A binder for this site had to suit a surface of mixed chemistry, where arginine and lysine side chains lay close to aromatic rings and prolines. Charged groups are costly to strip of water unless they find a partner, while nonpolar groups need a close fit in shape. The target was the signal recognition particle 19 kDa protein from Methanobacteriaceae, and the binder was a helical minibinder of 68 residues.

Target sequence: MNLIIWPTYLDSRKSRSEGRRVPLEYAVESPTASEILRAARKLQLEASMESDRAYPPSWWESSGRVVVEYNGKKSELLPKIARLVRSSRKR

Starting design: MSEKEKKLEALLAEFKEWVENEARDIIQDAVDKGLSKEEVKQEFKNFEVILRRYLKHFIEQVLEILSQ

Here is the predicted structure of the unmutated complex.
């Protein structure tokens, strides 16, 4: 199953009504689609990036998005992705 | 198909994809997590807020294309 992951879902600058999907304790400031792609691949998931896409409610920001093949629960995947993005930044 | 019609079809496809994806995610979360009625209502309330912003923009885009 192909899941769409917008950087907004993980963004600590966004409220839930602005599109954030993870609790703030998992969220990352201004995450990029590239960071999300790398995190998905670290989880051994088939993933691709569509770099010229904008989250439609935030049409003025061209953040890109990631499409992930995943058969599990998206609600469990997103915090794992966010944690890995956070980890990659602490180096 | 005309350039105008191609632009309108692309715009509609994007709108449909986003709405379907967001609503599906809320519904799937409700099932997966056993969300209460109030939790589901809050998730759809959050969705409503962001959908209203996008809908205003979507309408403006349609009108702009039609005016060309």
């Amino acid at each position: 199953m192909n899941l769409i992951i917008w950087p907004t879902y993980l963004d600590s600058r966004k409220s839930r009504s602005e599109g954030r999907r993870v609790p703030l304790e998992y969220a990352v400031e201004s995450p990029t689609a590239s960071e999300i792609l790398r995190a998905a691949r670290k989880l051994q998931l088939e993933a691709s990036m569509e770099s010229d896409r904008a989250y439609p409610p935030s049409w003025w920001e061209s953040s890109g998005r990631v499409v992930v093949e995943y058969n599990g629960k998206k609600s469990e995947l997103l915090p794992k992705i966010a944690r890995l993005v956070r980890s990659s930044r602490k180096r | 198909m005309s350039e105008k019609e191609k632009k309108l079809e692309a715009l509609l496809a994007e709108f449909k994809e986003w709405v379907e994806n967001e609503a599906r995610d809320i519904i799937q979360d409700a099932v997966d997590k056993g969300l209460s009625k109030e939790e589901v209502k809050q998730e759809f309330k959050n969705f409503e807020v962001i959908l209203r912003r996008y809908l205003k923009h979507f309408i403006e885009q349609v009108l702009e294309i039609l005016s060309q």

Nothing was measured in the lab: every structure was a prediction, and every outcome was computed from the predicted interface.

## Candidate 1: Glu17→Asp

For the Glu17→Asp variant, the predicted binding affinity declined. Glu17, on the binder's first helix, had rested against target Ile4 and formed salt bridges with target Arg53 and Arg65. Asp kept no steady contact, and binder Asn21 also lost its hold on Ile4. Asp carries the same charge on a chain one carbon shorter, so the problem was probably reach. The starting design remained the running best.

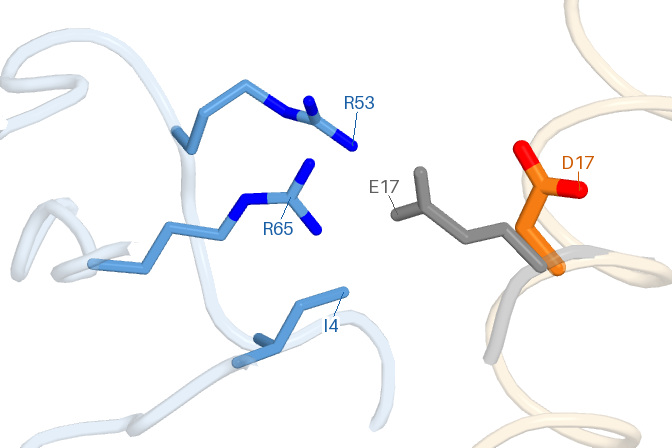
Glu17→Asp near target Ile4, Arg53 and Arg65, with the old side chain in gray, the new one in orange and target residues in blue. Here and below, any dashes link polar atoms that lie close in one sampled model; only those that persist from model to model count as bonds in the text.

## Candidate 2: Lys33→Glu and Arg53→Glu

Our calculations indicated that Lys33→Glu with Arg53→Glu disfavored complex formation. On the first helix, Glu33 hydrogen-bonded to and lay against target Ser75, which Lys had only grazed. On the second, binder Arg53 had brushed target Glu18 and Pro57, whereas Glu made no lasting contact. An acid near target Glu18 may have been unwelcome, but the two charge reversals could not be judged separately. Neither was kept.

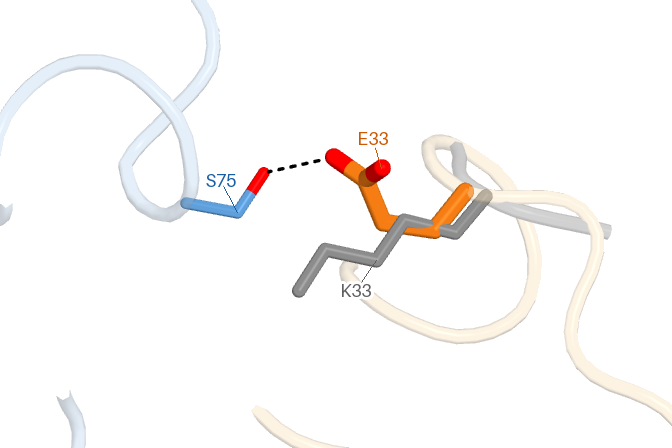
Lys33→Glu beside target Ser75.

## Candidate 3: Asn46→Tyr

Asn46→Tyr yielded a binder predicted to grip the target more firmly than the running best. Asn46, on the second helix, had leaned on target Arg16 alone, and Tyr covered Ser17 as well. A ring offers a broad face to an arginine side chain, which plausibly outweighed the loss of packing between binder Glu22 and target Tyr9. This candidate became the running best.

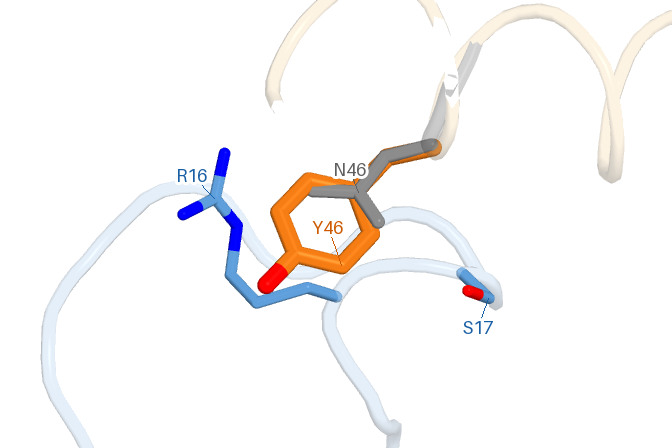
Asn46→Tyr with target Arg16 and Ser17.

## Candidate 4: Ile50→Arg and His57→Val

With Ile50→Arg and His57→Val, both on the second helix, the computed affinity fell. Ile50 had nestled against target Ser17, Glu18 and Pro57. Arg traded Pro57 for Gly19 and hydrogen-bonded to target Tyr55 and the Arg16 backbone, but brought its positive charge close to target Arg21. Val57 met target Trp59, as His had.

Elsewhere, new polar links formed while binder Glu14 and Tyr54 lost contact with target Pro56 and Pro57, respectively. Repulsion and poorer proline coverage may explain the decline, though Val57 could have contributed. Both substitutions were dropped.

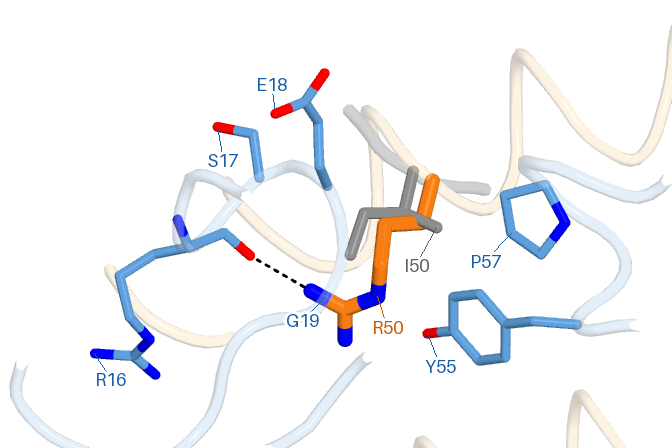
Ile50→Arg among target Arg16, Ser17, Glu18, Gly19, Tyr55 and Pro57.

## Candidate 5: Asn21→Val and Arg24→Ser

The calculations indicated that Asn21→Val with Arg24→Ser, both on the first helix, favored complex formation. Asn21 had touched target Ile4 and hydrogen-bonded to Tyr9, while Val only skimmed these and Lys74. Position 24 had no steady contact in either form. Binder Glu22 regained its packing against Tyr9, and Glu17 lost its own against Ile4.

These contacts did not explain the gain, and neither substitution could be credited alone. Both entered the running best.

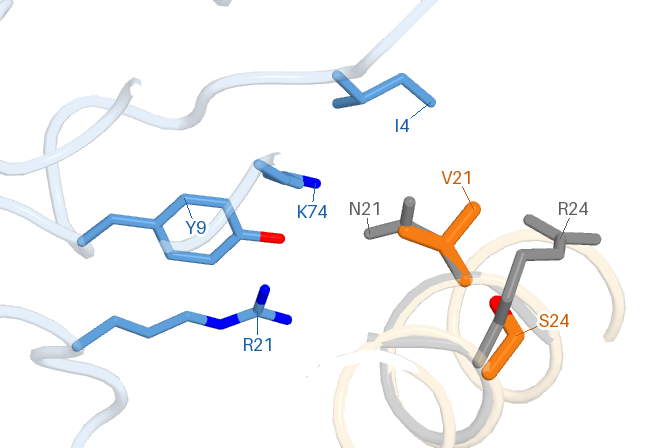
Asn21→Val and Arg24→Ser near target Ile4, Tyr9, Arg21 and Lys74.

## Candidate 6: Ile50→Leu

Ile50→Leu gave a binder expected to hold the target more tightly than the running best. Leu kept the contacts with target Ser17, Glu18 and Pro57 and added Gly19. Binder Glu17 returned to target Ile4, and binder Arg53 settled against target Trp60. Leu is the same size as Ile but branches farther from the backbone, which seemed to fit this patch better. It was carried forward.

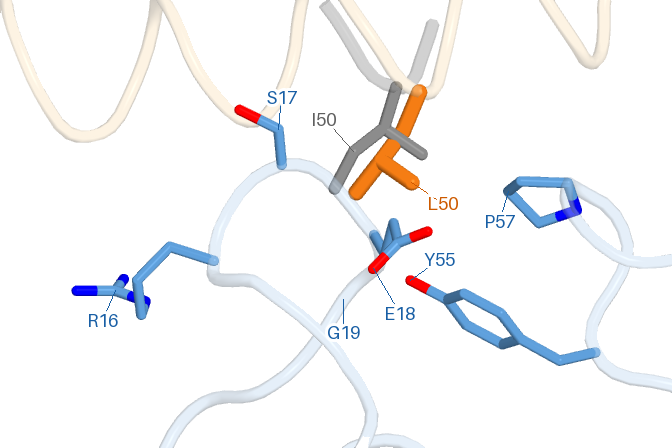
Ile50→Leu among target Arg16, Ser17, Glu18, Gly19, Tyr55 and Pro57.

## Candidate 7: Asp25→Ser

For the Asp25→Ser variant, the modelled affinity declined. Asp25, on the first helix, had lain against target Arg21 and Lys74 and formed salt bridges with both. Ser made only a glancing contact with Lys74. A small neutral hydroxyl was evidently a poor replacement for a carboxylate beside these positive charges, and Asp25 stayed.

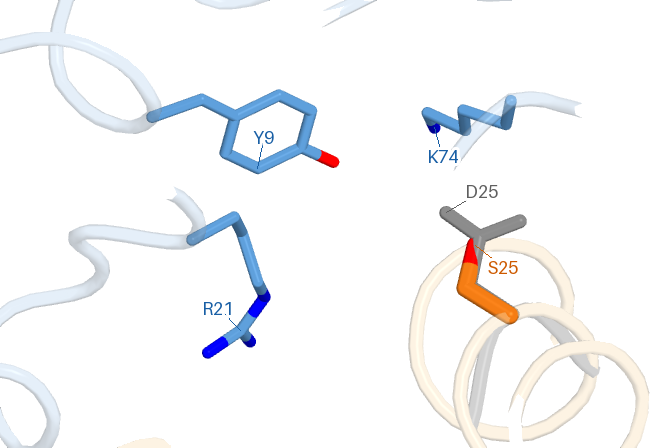
Asp25→Ser near target Tyr9, Arg21 and Lys74.

## Candidate 8: Glu17→His and Glu43→Thr

Our calculations indicated that Glu17→His with Glu43→Thr worked against complex formation. His17 still reached target Ile4 but lost the salt bridges to target Arg53 and Arg65. Thr43, on the second helix, lost the bridge to target Arg16. Binder Arg53 picked up a contact with target Pro57. Removing acids that faced arginines was the likely cost, though the share of each was unknown. The pair was not kept.

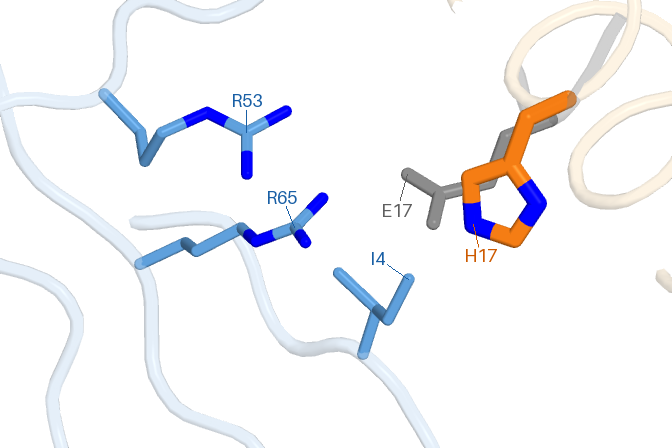
Glu17→His near target Ile4, Arg53 and Arg65.

## Candidate 9: Glu17→Thr

Glu17→Thr yielded a binder predicted to grip less firmly than the running best. Thr, short and uncharged, kept none of the contacts with target Ile4, Arg53 and Arg65. Together with the Asp and His results, this suggested that the position needed both length and negative charge. Glu17 was retained.

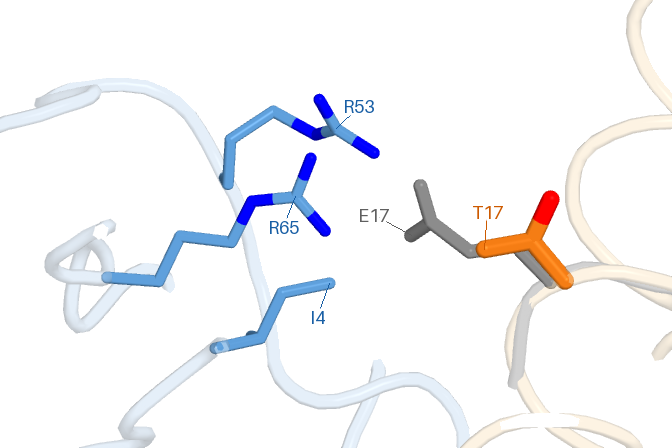
Glu17→Thr near target Ile4, Arg53 and Arg65.

## Candidate 10: Leu50→Phe

For the Leu50→Phe variant, the predicted affinity dropped sharply. Phe touched everything Leu had, plus target Tyr55. However, binder Trp18 lost contact with Tyr55, Val49 with target Ser17, and Tyr54 with target Pro57. The rigid ring appeared too bulky, gaining its own contact at the expense of its neighbors. Leu50 stayed.

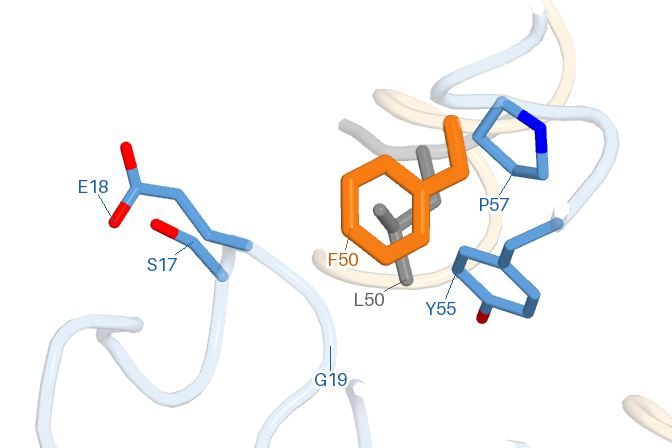
Leu50→Phe among target Ser17, Glu18, Gly19, Tyr55 and Pro57.

## Candidate 11: Val21→Asn and Arg53→Pro

By our calculations, Val21→Asn with Arg53→Pro disfavored complex formation. Asn21 recovered its contact with target Ile4 and its hydrogen bond to Tyr9. Binder Arg53 had lain along target Trp59 and Trp60, but Pro scarcely reached Trp59. Proline also lacks the backbone NH that a helix uses, so it may have strained the second helix, although its effect was not isolated. The running best was unchanged.

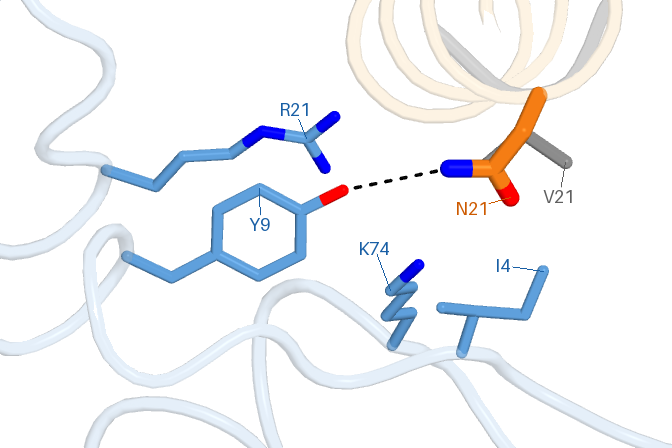
Val21→Asn near target Ile4, Tyr9, Arg21 and Lys74.

## Candidate 12: Arg53→Thr and His57→Phe

Arg53→Thr with His57→Phe produced a binder with a weaker computed grip than the running best. Thr53 left target Trp59 and Trp60 and only grazed Pro57, while Phe57 lay against Trp59 as His had. Arginine's long chain and flat, charged tip suit tryptophan rings, so losing them was a plausible cause, though Phe57 could not be ruled out. Neither was adopted.

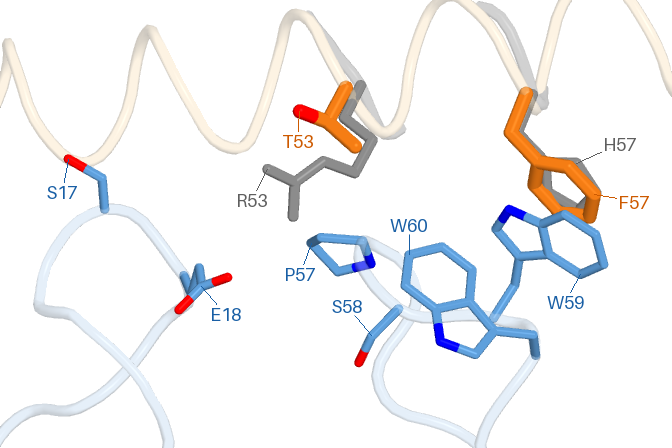
Arg53→Thr and His57→Phe near target Pro57, Ser58, Trp59 and Trp60.

## Candidate 13: Trp18→Glu

For the Trp18→Glu variant, the expected affinity fell steeply. Trp18, on the first helix, had spanned target Tyr55, Pro56 and Pro57. Glu kept only Pro56 and formed a salt bridge with target Arg53. Binder Arg53 shifted from the target's tryptophans to Pro57, Glu17 lost target Ile4, and His57 gained contacts with target Pro56 and Trp59.

Aromatic faces stack well on proline rings, and the new interactions apparently could not replace that broad nonpolar cover. Trp18 was retained.

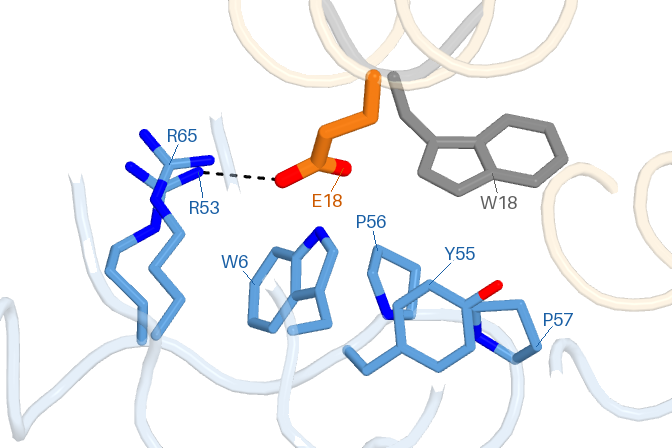
Trp18→Glu near target Trp6, Arg53, Tyr55, Pro56, Pro57 and Arg65.

## Candidate 14: Leu50→Ser

Our calculations indicated that Leu50→Ser made complex formation less favorable. Ser hydrogen-bonded to the backbone of target Ser17 and still met Pro57, but gave up the packing against Ser17, Glu18 and Gly19. It probably underfilled the space that Phe had crowded. Leu50 remained.

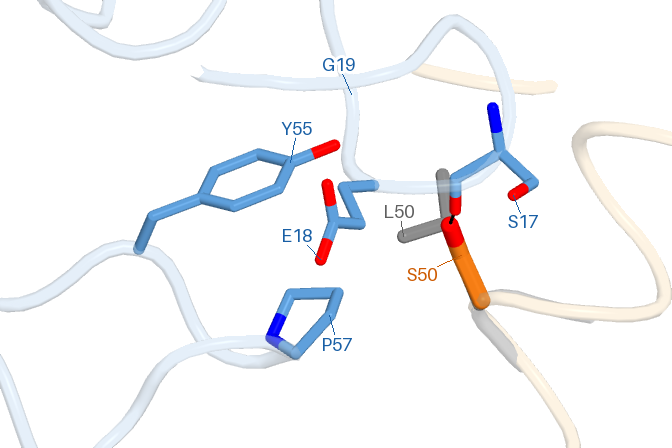
Leu50→Ser among target Ser17, Glu18, Gly19, Tyr55 and Pro57.

## Candidate 15: Glu22→His and Glu43→Gln

Glu22→His with Glu43→Gln yielded a binder predicted to grip far less firmly than the running best. Glu22, on the first helix, had lain against target Tyr9, hydrogen-bonded to it and formed a salt bridge with target Arg21. His merely brushed target Tyr55. Gln43, similar to Glu in shape but neutral, lost the bridge to target Arg16. Again the loss of acids facing arginines was the likely cause, with the blame impossible to divide. Both were discarded.

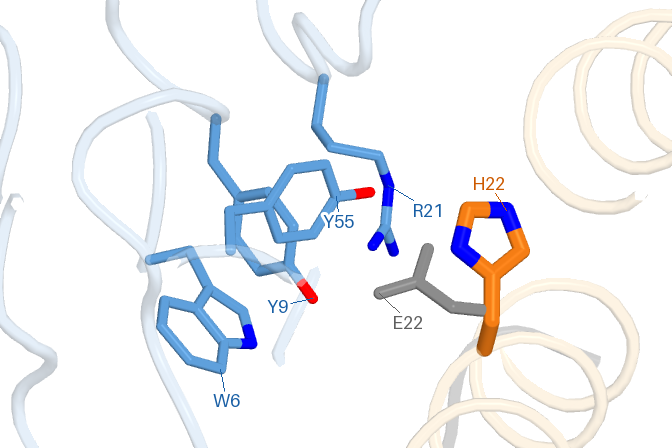
Glu22→His near target Trp6, Tyr9, Arg21 and Tyr55.

## Candidate 16: Glu17→His and Leu50→Met

With Glu17→His and Leu50→Met, the modelled affinity declined. His17 again kept target Ile4 but not the salt bridges. Met50 retained Leu's contacts and added target Tyr55, which binder Glu22 also engaged, while Tyr54 lost target Pro57. The missing charge at position 17 could have accounted for the result, leaving Met's own effect uncertain. Neither was carried forward.

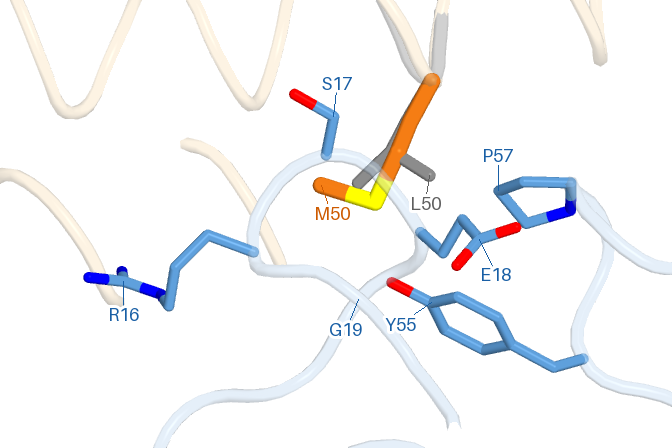
Leu50→Met among target Arg16, Ser17, Glu18, Gly19, Tyr55 and Pro57.

## Candidate 17: Asp32→Gln

Our calculations indicated that Asp32→Gln was roughly neutral toward complex formation. Both side chains, late in the first helix, rested against target Lys73, and binder Asp29 gained a hydrogen bond to target Ser75. Asp32 had formed no salt bridge, which may be why its charge was dispensable. The running best stood.

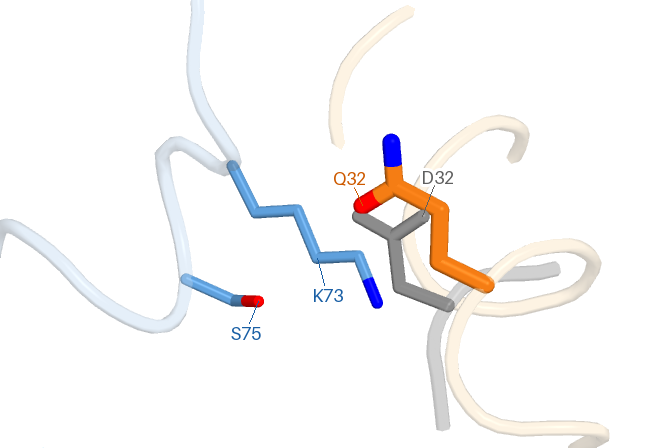
Asp32→Gln near target Lys73 and Ser75.

## The resulting design

The best design overall was candidate 6, which carried Asn21→Val, Arg24→Ser, Asn46→Tyr and Ile50→Leu. It was predicted to bind far better than the starting design, and its interface was modelled with confidence.

Final design: MSEKEKKLEALLAEFKEWVEVEASDIIQDAVDKGLSKEEVKQEFKYFEVLLRRYLKHFIEQVLEILSQ

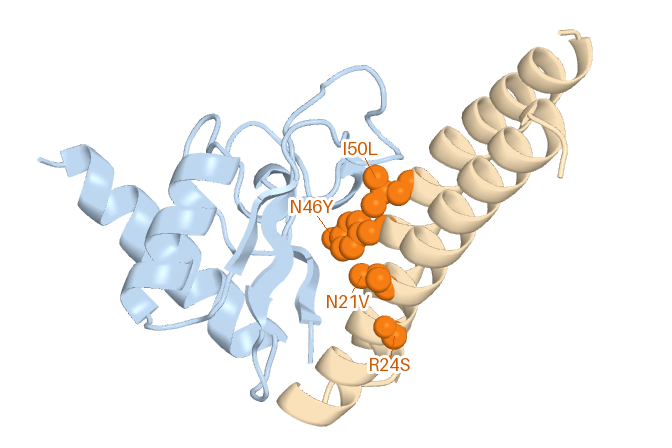
The whole final complex, with the target in pale blue, the binder in pale orange and the side chains that differ from the start as orange spheres.

## What this target wanted

The predictions favored a nonpolar center, with binder Trp18 across target Tyr55, Pro56 and Pro57, and a medium-sized aliphatic residue, best Leu, at position 50. They also favored Tyr46 against target Arg16 and Ser17. More tentatively, they supported binder Arg53 along the target's tryptophans, and Val21 with Ser24 as a pair.

Around that center, they favored acids able to reach the target's positive charges: Glu17 for Arg53 and Arg65, and Asp25 for Arg21 and Lys74. Glu22 for target Arg21 and Glu43 for target Arg16 fitted the same pattern, though they were changed only in combination. Position 32 tolerated a neutral amide.

The changes to avoid, by these predictions, were shortening or neutralizing the salt-bridging acids, replacing Trp18 with an acid, and putting a bulky ring, a small polar residue or probably a positive charge at position 50. A new hydrogen bond or salt bridge did not make up for lost packing at the center.